Side-chain replacements in a minibinder against a DUF2508 family protein

The target was a DUF2508 family protein from Paenibacillaceae, or possibly one domain of it. Its site combined a helical surface, where hydrophobic side chains lay among acidic ones, with a nearby loop flanked by basic residues.

Target sequence: MNHIQTAYLKMKAAYNQAFAAENWDLVEQLEDEYIEAEIALVNWAIDQAVNTGLMSQEEEKNLRTRWVLESYRDKIISLALRMSA

Starting binder, 92 residues: SEEEEEEEEEERAVRILMRRFGMSEERARRMLRTPNRMQLLVFLFMKFLAHMRAKLGLEETEEGEEKILSTPEGAKFYLRIKRKIERLIKEQ

Predicted starting complex, target first:
Amino acid sequence: MNHIQTAYLKMKAAYNQAFAAENWDLVEQLEDEYIEAEIALVNWAIDQAVNTGLMSQEEEKNLRTRWVLESYRDKIISLALRMSA
Amino acid sequence: SEEEEEEEEEERAVRILMRRFGMSEERARRMLRTPNRMQLLVFLFMKFLAHMRAKLGLEETEEGEEKILSTPEGAKFYLRIKRKIERLIKEQ
Repeated sequence: MNHIQTAYLKMKAAYNQAFAAENWDLVEQLEDEYIEAEIALVNWAIDQAVNTGLMSQEEEKNLRTRWVLESYRDKIISLALRMSA
Repeated sequence: SEEEEEEEEEERAVRILMRRFGMSEERARRMLRTPNRMQLLVFLFMKFLAHMRAKLGLEETEEGEEKILSTPEGAKFYLRIKRKIERLIKEQ
């Protein structure tokens, strides 16, 4: 597991723990790092798919602009966590 | 279908940006397509609203939303997200 995947999992766990505890001060402190880690993970995964020829130009454009929508987000994150560096 | 779910979530996000963050429809749609940080901030705010709805037994309505934002924690969460969204708009 590479550093991008590890950073995402760490931030997701910390953010979700703080959120479940309703520790809103800690949620605020973690928010930017969690957002950046998720963006980094997804962009890394899309870059890999583009570099290996698995994704057309139209698919890449759509995914880079729409992945946050719930149905795409969960799928692309799951894929990103299963990919080899 | 996934396409219908995407359209519904995008429309909810557009309405929240217009109603709570003062964007025109054109700007809201453009911002949701370009900076992923904006999209994620909006979805974290929507996650907070959904959590508070369930906690307080409120319906998914403008009235329920206003009740959430009238709580101390709701007002604080909203103001933080608003400041970050305004900063992203200026960086455009």

At the start, binder helix 3 lay across target F19, W24, I35 and V68. Helix 1 met the region around target E70, and helix 5 faced target D25, E28, E31 and D32. All structures and changes in binding came from computation, not measurement. Each candidate was made by replacing binder residues in the running best, initially the starting design.

Once K84R was introduced in helix 5, the predicted interaction weakened sharply. Arginine kept the lysine's salt bridges to target E31 and D32, and both it and binder L44 gained packing against that glutamate. These contacts did not explain the drop.

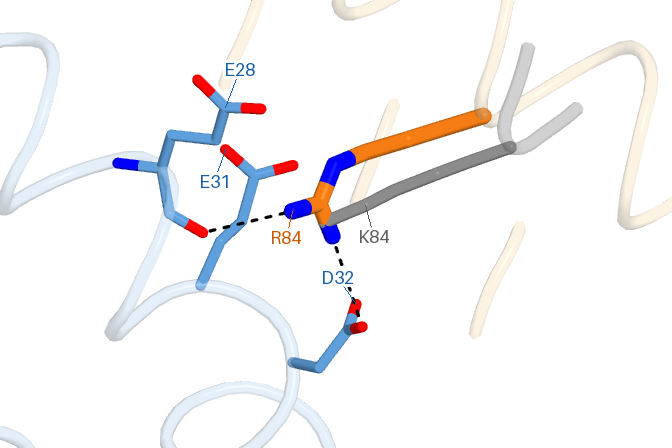
K84R is shown with the old side chain in gray, the new one in orange, and target E28, E31 and D32 in blue. Each close-up shows one of several predicted models, with close polar atoms joined by dashes; some don't hold up in repeat predictions, and the text doesn't count them.

With E6K, L44H and K84H, the binder was predicted to grip far worse, and it could not be placed reliably. Binder E6 had hydrogen-bonded to target Y72, L44 had rested against target Y15 and I35, and K84 had paired with target E31 and D32. Burying a polar histidine or losing the lysine's charge could each have hurt.

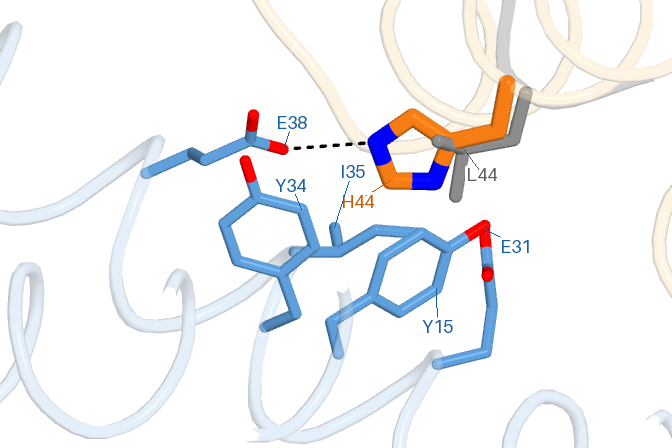
L44H is shown among target Y15, E31, Y34, I35 and E38.

The computed verdict on E6L, E9Y and L44Q was greatly reduced binding, with no dependable bound arrangement. The helix 1 glutamates had hydrogen-bonded to target Y72 and the backbone of target E70. Binder L44 again became polar, suggesting a need for hydrophobicity there, although it was never changed alone.

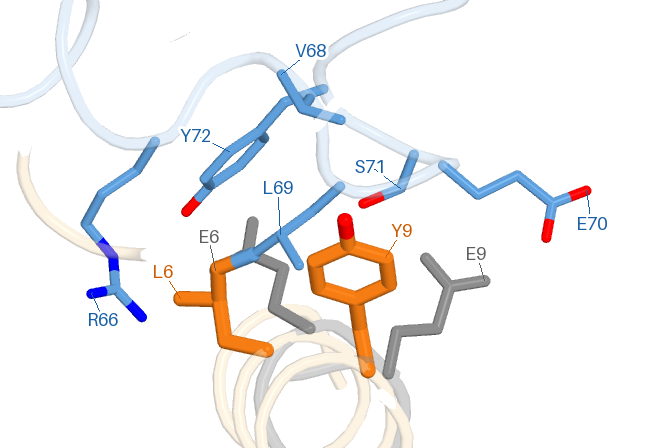
E6L and E9Y are shown near target R66 and V68 through Y72.

Frankly, the L40N mutant looked like a large step backward in predicted binding. This helix 3 leucine had nestled among target I35, E38, I39, W67 and V68, and with asparagine the binder's placement became uncertain. A small polar amide probably could not fill that largely hydrophobic patch.

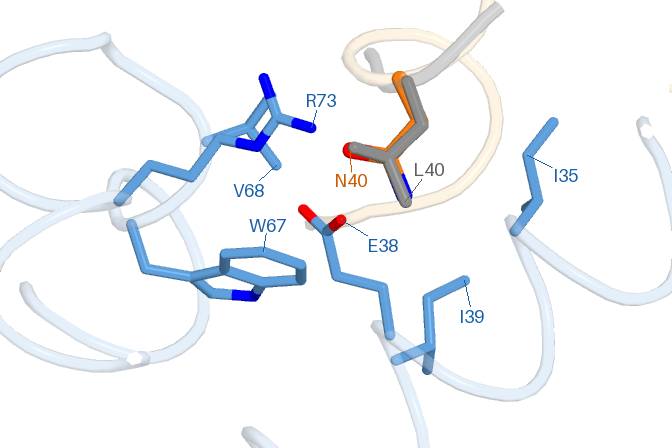
L40N is overlaid on the earlier pose, beside target I35, E38, I39, W67 and V68.

Once R80G was introduced in helix 5, the modelled interaction strengthened. Arginine's salt bridges to target E28 and E31 disappeared, and glycine only grazed the former. Elsewhere, binder F43 gained contact with target E70, and binder E73 hydrogen-bonded to target W24. Removing the long side chain may have let the interface settle better. This candidate became the running best.

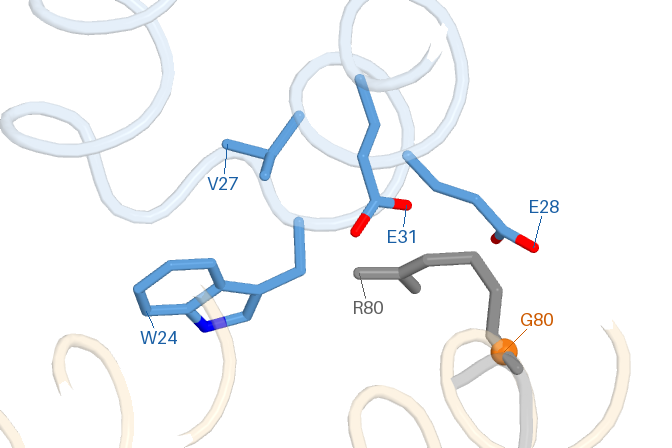
R80G is shown beside target W24, V27, E28 and E31.

With E6D, N36P, Q39Y and E66D, the binder was expected to grip better. In the running best, binder E6 had paired with target R66. The shorter aspartate instead hydrogen-bonded to target S71 and the backbone of target E70 and S71, a good chemical match for a loop's exposed donors. In helix 3, P36 settled against target I39 and W67, where asparagine had made little contact. Binder Y39 lay against target V68 and L69, giving up glutamine's contacts with target R66 and W67. Binder position 66 had no lasting contact either way. All four were carried forward, with their individual contributions unresolved.

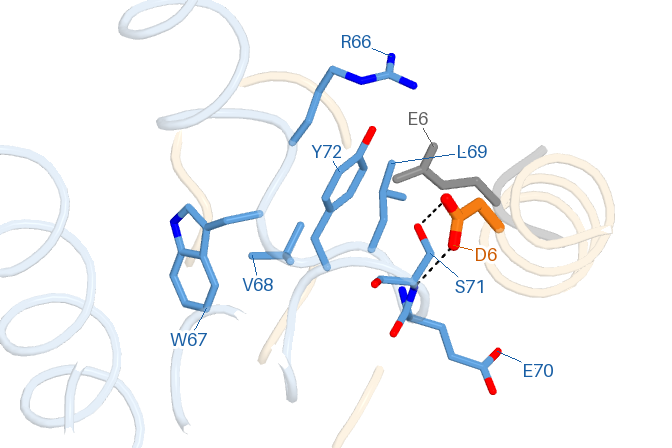
E6D is shown beside the target stretch from R66 to Y72.

The verdict on T34N, K47I, K76R and G80K was much lower predicted binding, and the complex could not be modelled with confidence. Binder K47 had touched target F19, and binder K76 had paired with target D25, while the binder's loop residue T34 had no regular partner. Restoring a long basic side chain at binder position 80 may have undone the earlier gain.

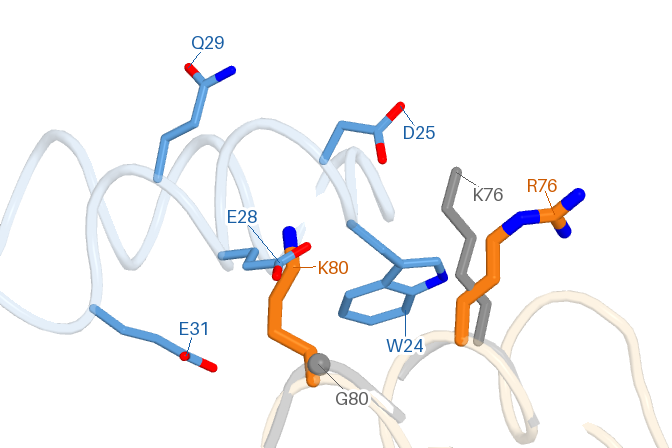
K76R and G80K are overlaid on the earlier pose, near target W24, D25, E28 and E31.

The D6E, P36F and F77Y mutant looked like a step backward in the prediction. Binder E6 regained target R66 but lost aspartate's hydrogen bonds to the loop backbone. Binder F36 spread over target R64, T65, W67 and V68, leaving target I39. In helix 5, Y77 hydrogen-bonded to target E31 instead of covering target W24 and V27. The new contacts apparently did not repay those lost.

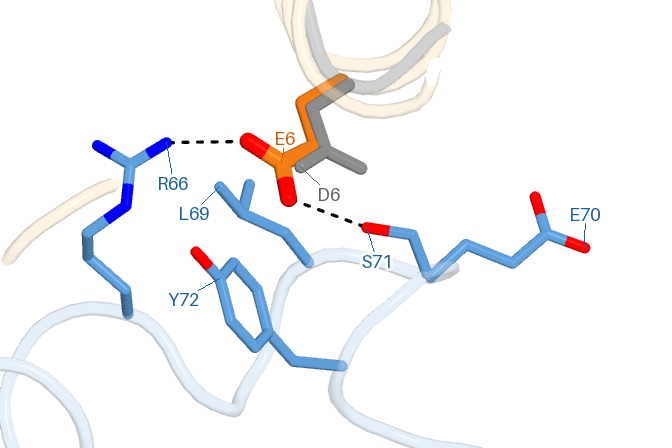
D6E is shown near target R66, L69, E70, S71 and Y72.

Once E9Y, P36D, L41A and R87P were introduced, the computed interaction weakened greatly. Binder Y9 lost glutamate's links to target E70 and R73, A41 scarcely reached target I35, and D36 put a charge against hydrophobic target I39 and W67. Binder P87 removed a salt bridge to target D32 and may also have disturbed helix 5.

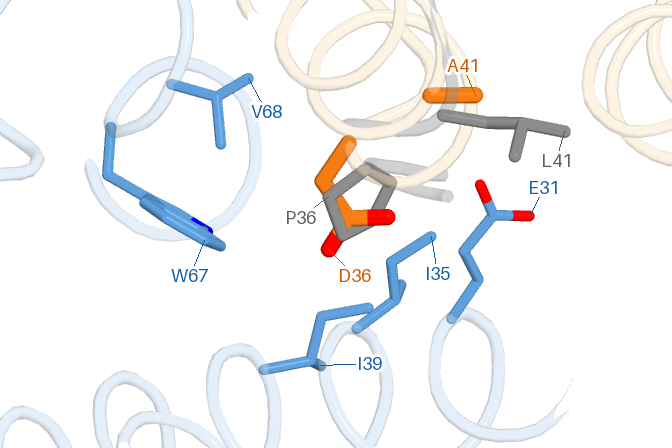
P36D and L41A are shown with target E31, I35, I39, W67 and V68.

With F43E, the binder was predicted to grip about the same. The helix 3 phenylalanine had leaned against target R73, and glutamate formed a salt bridge with it instead. Binder E9 lost its own bridge to that arginine, so the changes may have cancelled. The replacement was not kept.

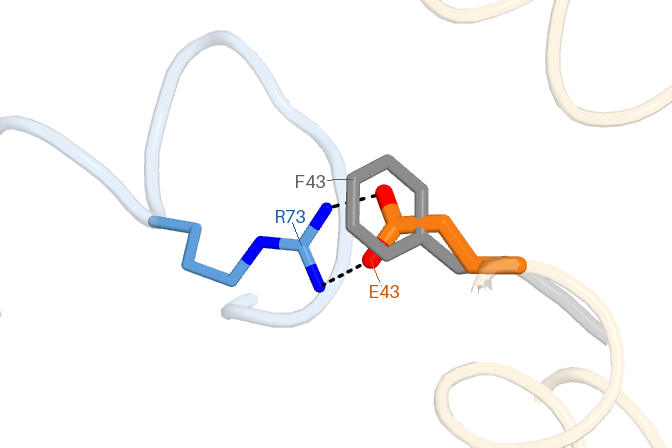
F43E is shown next to target R73.

The modelled verdict on P36L, H51L, E73W and K76H was sharply reduced binding. Binder H51 had touched target F19, E22 and W24 and hydrogen-bonded to the glutamate, whereas leucine retained only target F19. Binder H76 exchanged a salt bridge to target D25 for hydrogen bonds to target D25 and E28. Binder W73 stayed on target W24, and L36 moved from target I39 toward target T65 and V68. The lost polar pairings were plausible causes.

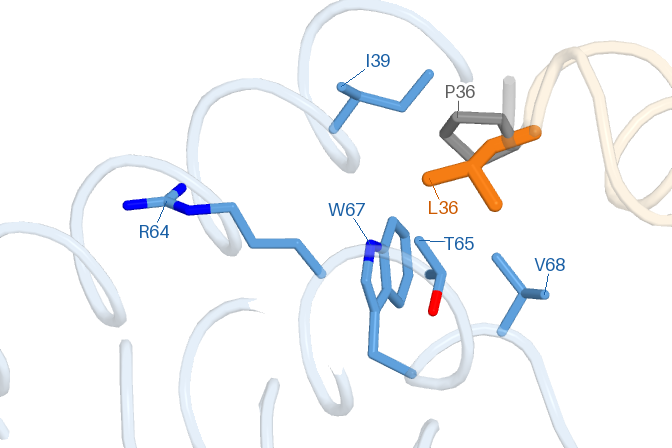
P36L is shown among target I39, R64, T65, W67 and V68.

Honestly, the E9M, L41V, F43E and F48V mutant looked like a major setback for predicted binding. Binder M9 lost hold of target E70 and R73, V41 only brushed target I35, and V48 touched target F19 and W24 with a smaller side chain. Binder E43 again paired with target R73. Since F43E alone had been neutral, the cost probably came from the other replacements or the combination.

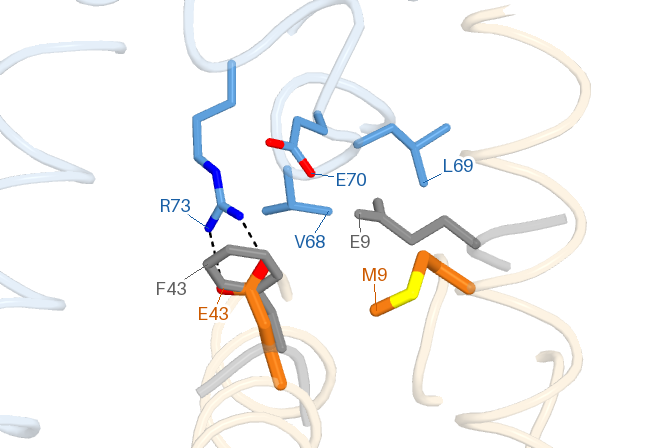
E9M and F43E are shown near target V68, L69, E70 and R73.

Once F48D, E73Q and F77E were introduced, the predicted interaction became far weaker, leaving no trustworthy placement. All three original binder residues had contacted target W24, and F77 had also reached target V27. Swapping two aromatic rings for acids probably removed hydrophobic cover and added repulsion from an already acidic surface.

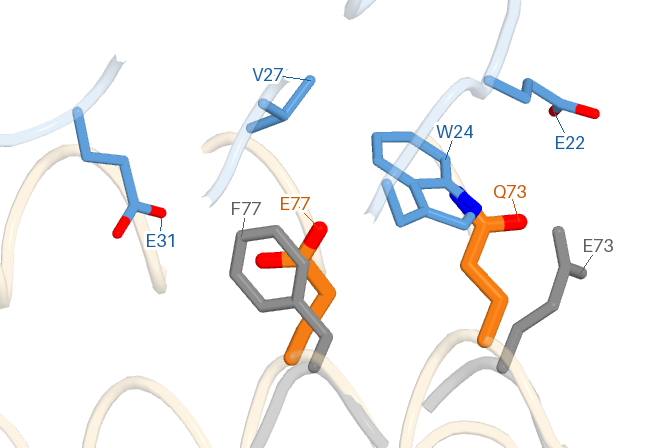
E73Q and F77E are overlaid on the earlier pose, near target E22, W24, V27 and E31.

With D6E, L40F and E73Q, the binder gripped worse in the model. Binder E6 reached target Y72 but gave up the hydrogen bonds to target E70 and S71. Binder F40 gained target Y34 and E38 while losing target I39, perhaps fitting less neatly than leucine. Binder Q73 stayed against target W24 and removed a like-charge approach to target E22, but any benefit was outweighed.

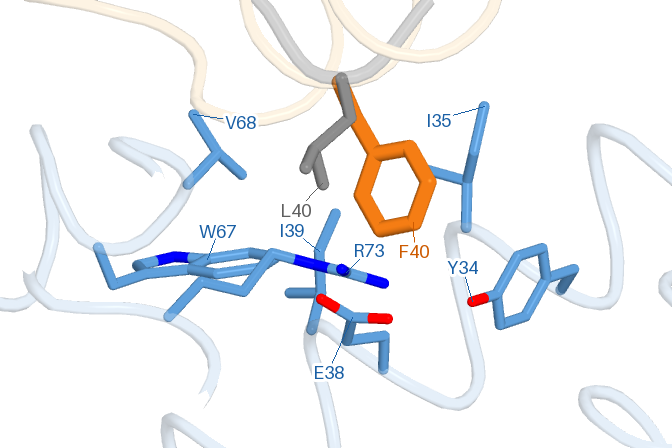
L40F is shown among target Y34, I35, E38, I39, W67 and V68.

The computed verdict on D6H, Y39L, K47V and G80N was a large loss of binding. The binder shifted on the target. Its positions 6 and 39 let go of the target loop, and position 47 left target F19. Binder N80 only skimmed target E31, D32 and I35, apparently offering little in return.

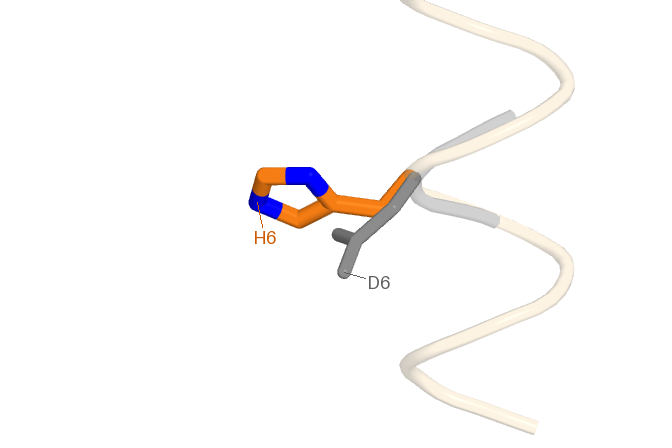
D6H is shown with the old binder overlaid on the new pose and no target residue near enough to draw.

The E9Q mutant looked like a wash for predicted binding. Glutamine preserved the packing and backbone hydrogen bond to target E70. Neutralizing the side chain removed both a like-charge approach to that residue and a salt bridge to target R73, plausibly an even trade. The running best stayed as it was.

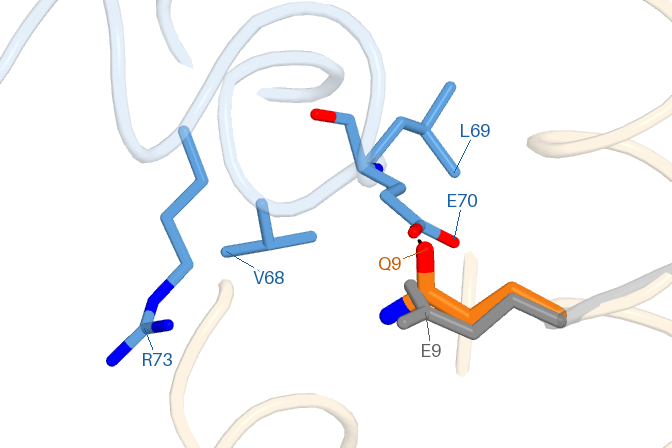
E9Q is shown beside target V68, L69, E70 and R73.

Once R33L, K47R and Y78A were introduced, the predicted interaction strengthened. In a binder loop, R33 had sat near the similarly charged target R66, whereas leucine packed against target R66 and L69. Binder E10 also gained a salt bridge to that arginine. Binder R47 kept contact with target F19 and added a hydrogen bond to target N16, while binder position 78 had no steady partner before or after. Relieved repulsion and the added bonds could both have helped, despite some lost contacts at binder D6 and E9. All three replacements entered the running best.

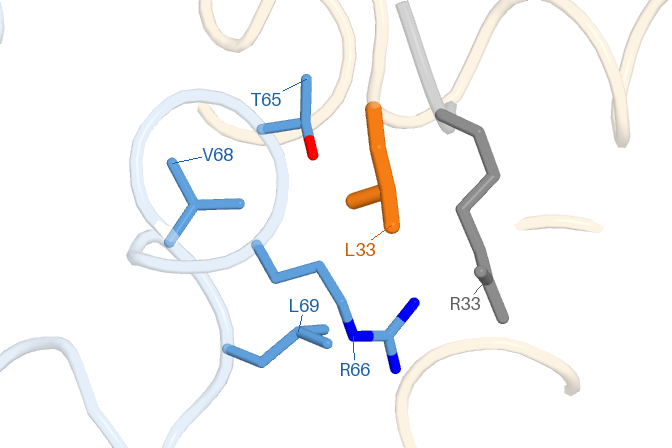
R33L is shown near target T65, R66, V68 and L69.

With E9D, E10K, L33A and K76E, the binder was expected to grip worse. The charge reversals at binder positions 10 and 76 erased salt bridges to target R66 and D25, respectively. Binder A33 lost leucine's contacts with target R66 and L69, and D9 kept its backbone hydrogen bond to target E70 but lost its packing. Any of these losses could have contributed.

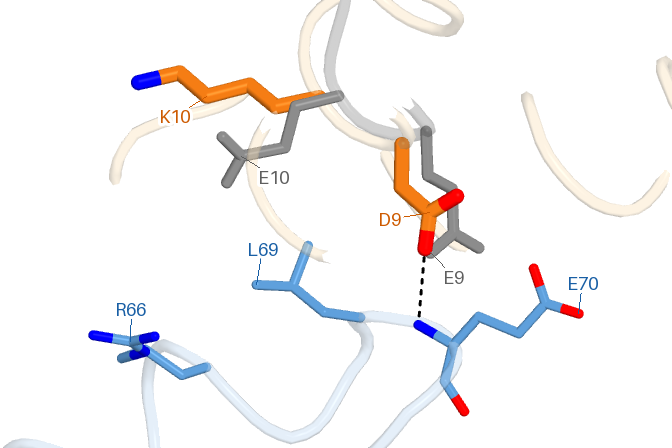
E9D and E10K are shown with target R66, L69 and E70.

The verdict on R37N, L40W, E73R and R87Q was far weaker predicted binding. Binder W40 reached target Y15, Y34 and E38 but left target I39, W67 and V68, and binder L44 lost target I35, suggesting crowding. Binder N37 hardly reached target I35, and Q87 lost the salt bridge to target D32. Binder R73 remained against target W24.

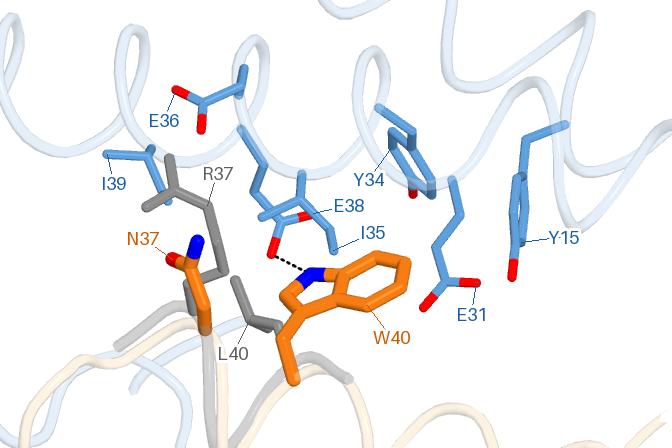
L40W and R37N are shown among target Y15, Y34, I35, E38 and I39.

The overall best carried E6D, R33L, N36P, Q39Y, K47R, E66D, Y78A and R80G. It was predicted to bind far better than the starting design, with a confidently modelled interface.

Final binder sequence: SEEEEDEEEEERAVRILMRRFGMSEERARRMLLTPPRMYLLVFLFMRFLAHMRAKLGLEETEEGEDKILSTPEGAKFALGIKRKIERLIKEQ

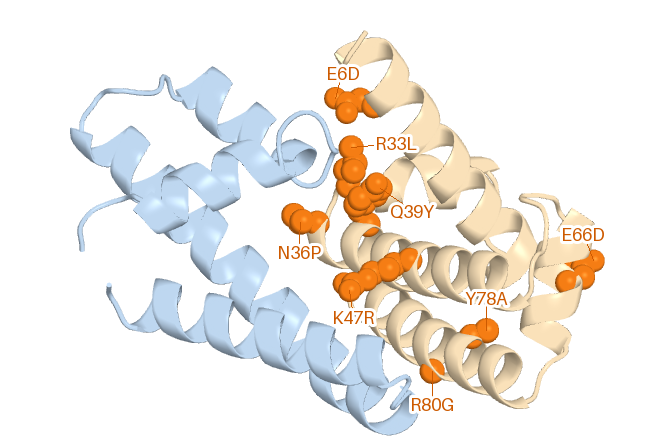
The final complex is shown with the target in pale blue, the binder in pale orange, and side chains that differ from the start as orange spheres.

The predictions favored a hydrophobic center on binder helix 3, with L40, L41 and L44 around target I35, and P36 and Y39 against target W67 to L69. Leucine at binder position 40 had the most direct support. Around target F19 and W24, the favored binder offered aromatic F48 and F77, with R47 and H51 supplying both packing and hydrogen bonds.

At the edges, the predictions favored a short hydrogen-bond acceptor at binder position 6, acidic E10 and nonpolar L33 beside target R66, and basic K76, K84 and R87 facing the target's acids. Charge matching alone was not enough, since glycine beat a salt-bridging arginine at binder position 80 and lysine did far better than arginine at 84. Binder positions 9 and 43 tolerated glutamine and glutamate, respectively. The changes to avoid, mostly inferred from combined replacements, were polar or undersized side chains in the hydrophobic center, bulky rings at binder position 40, and charge reversals at established salt bridges.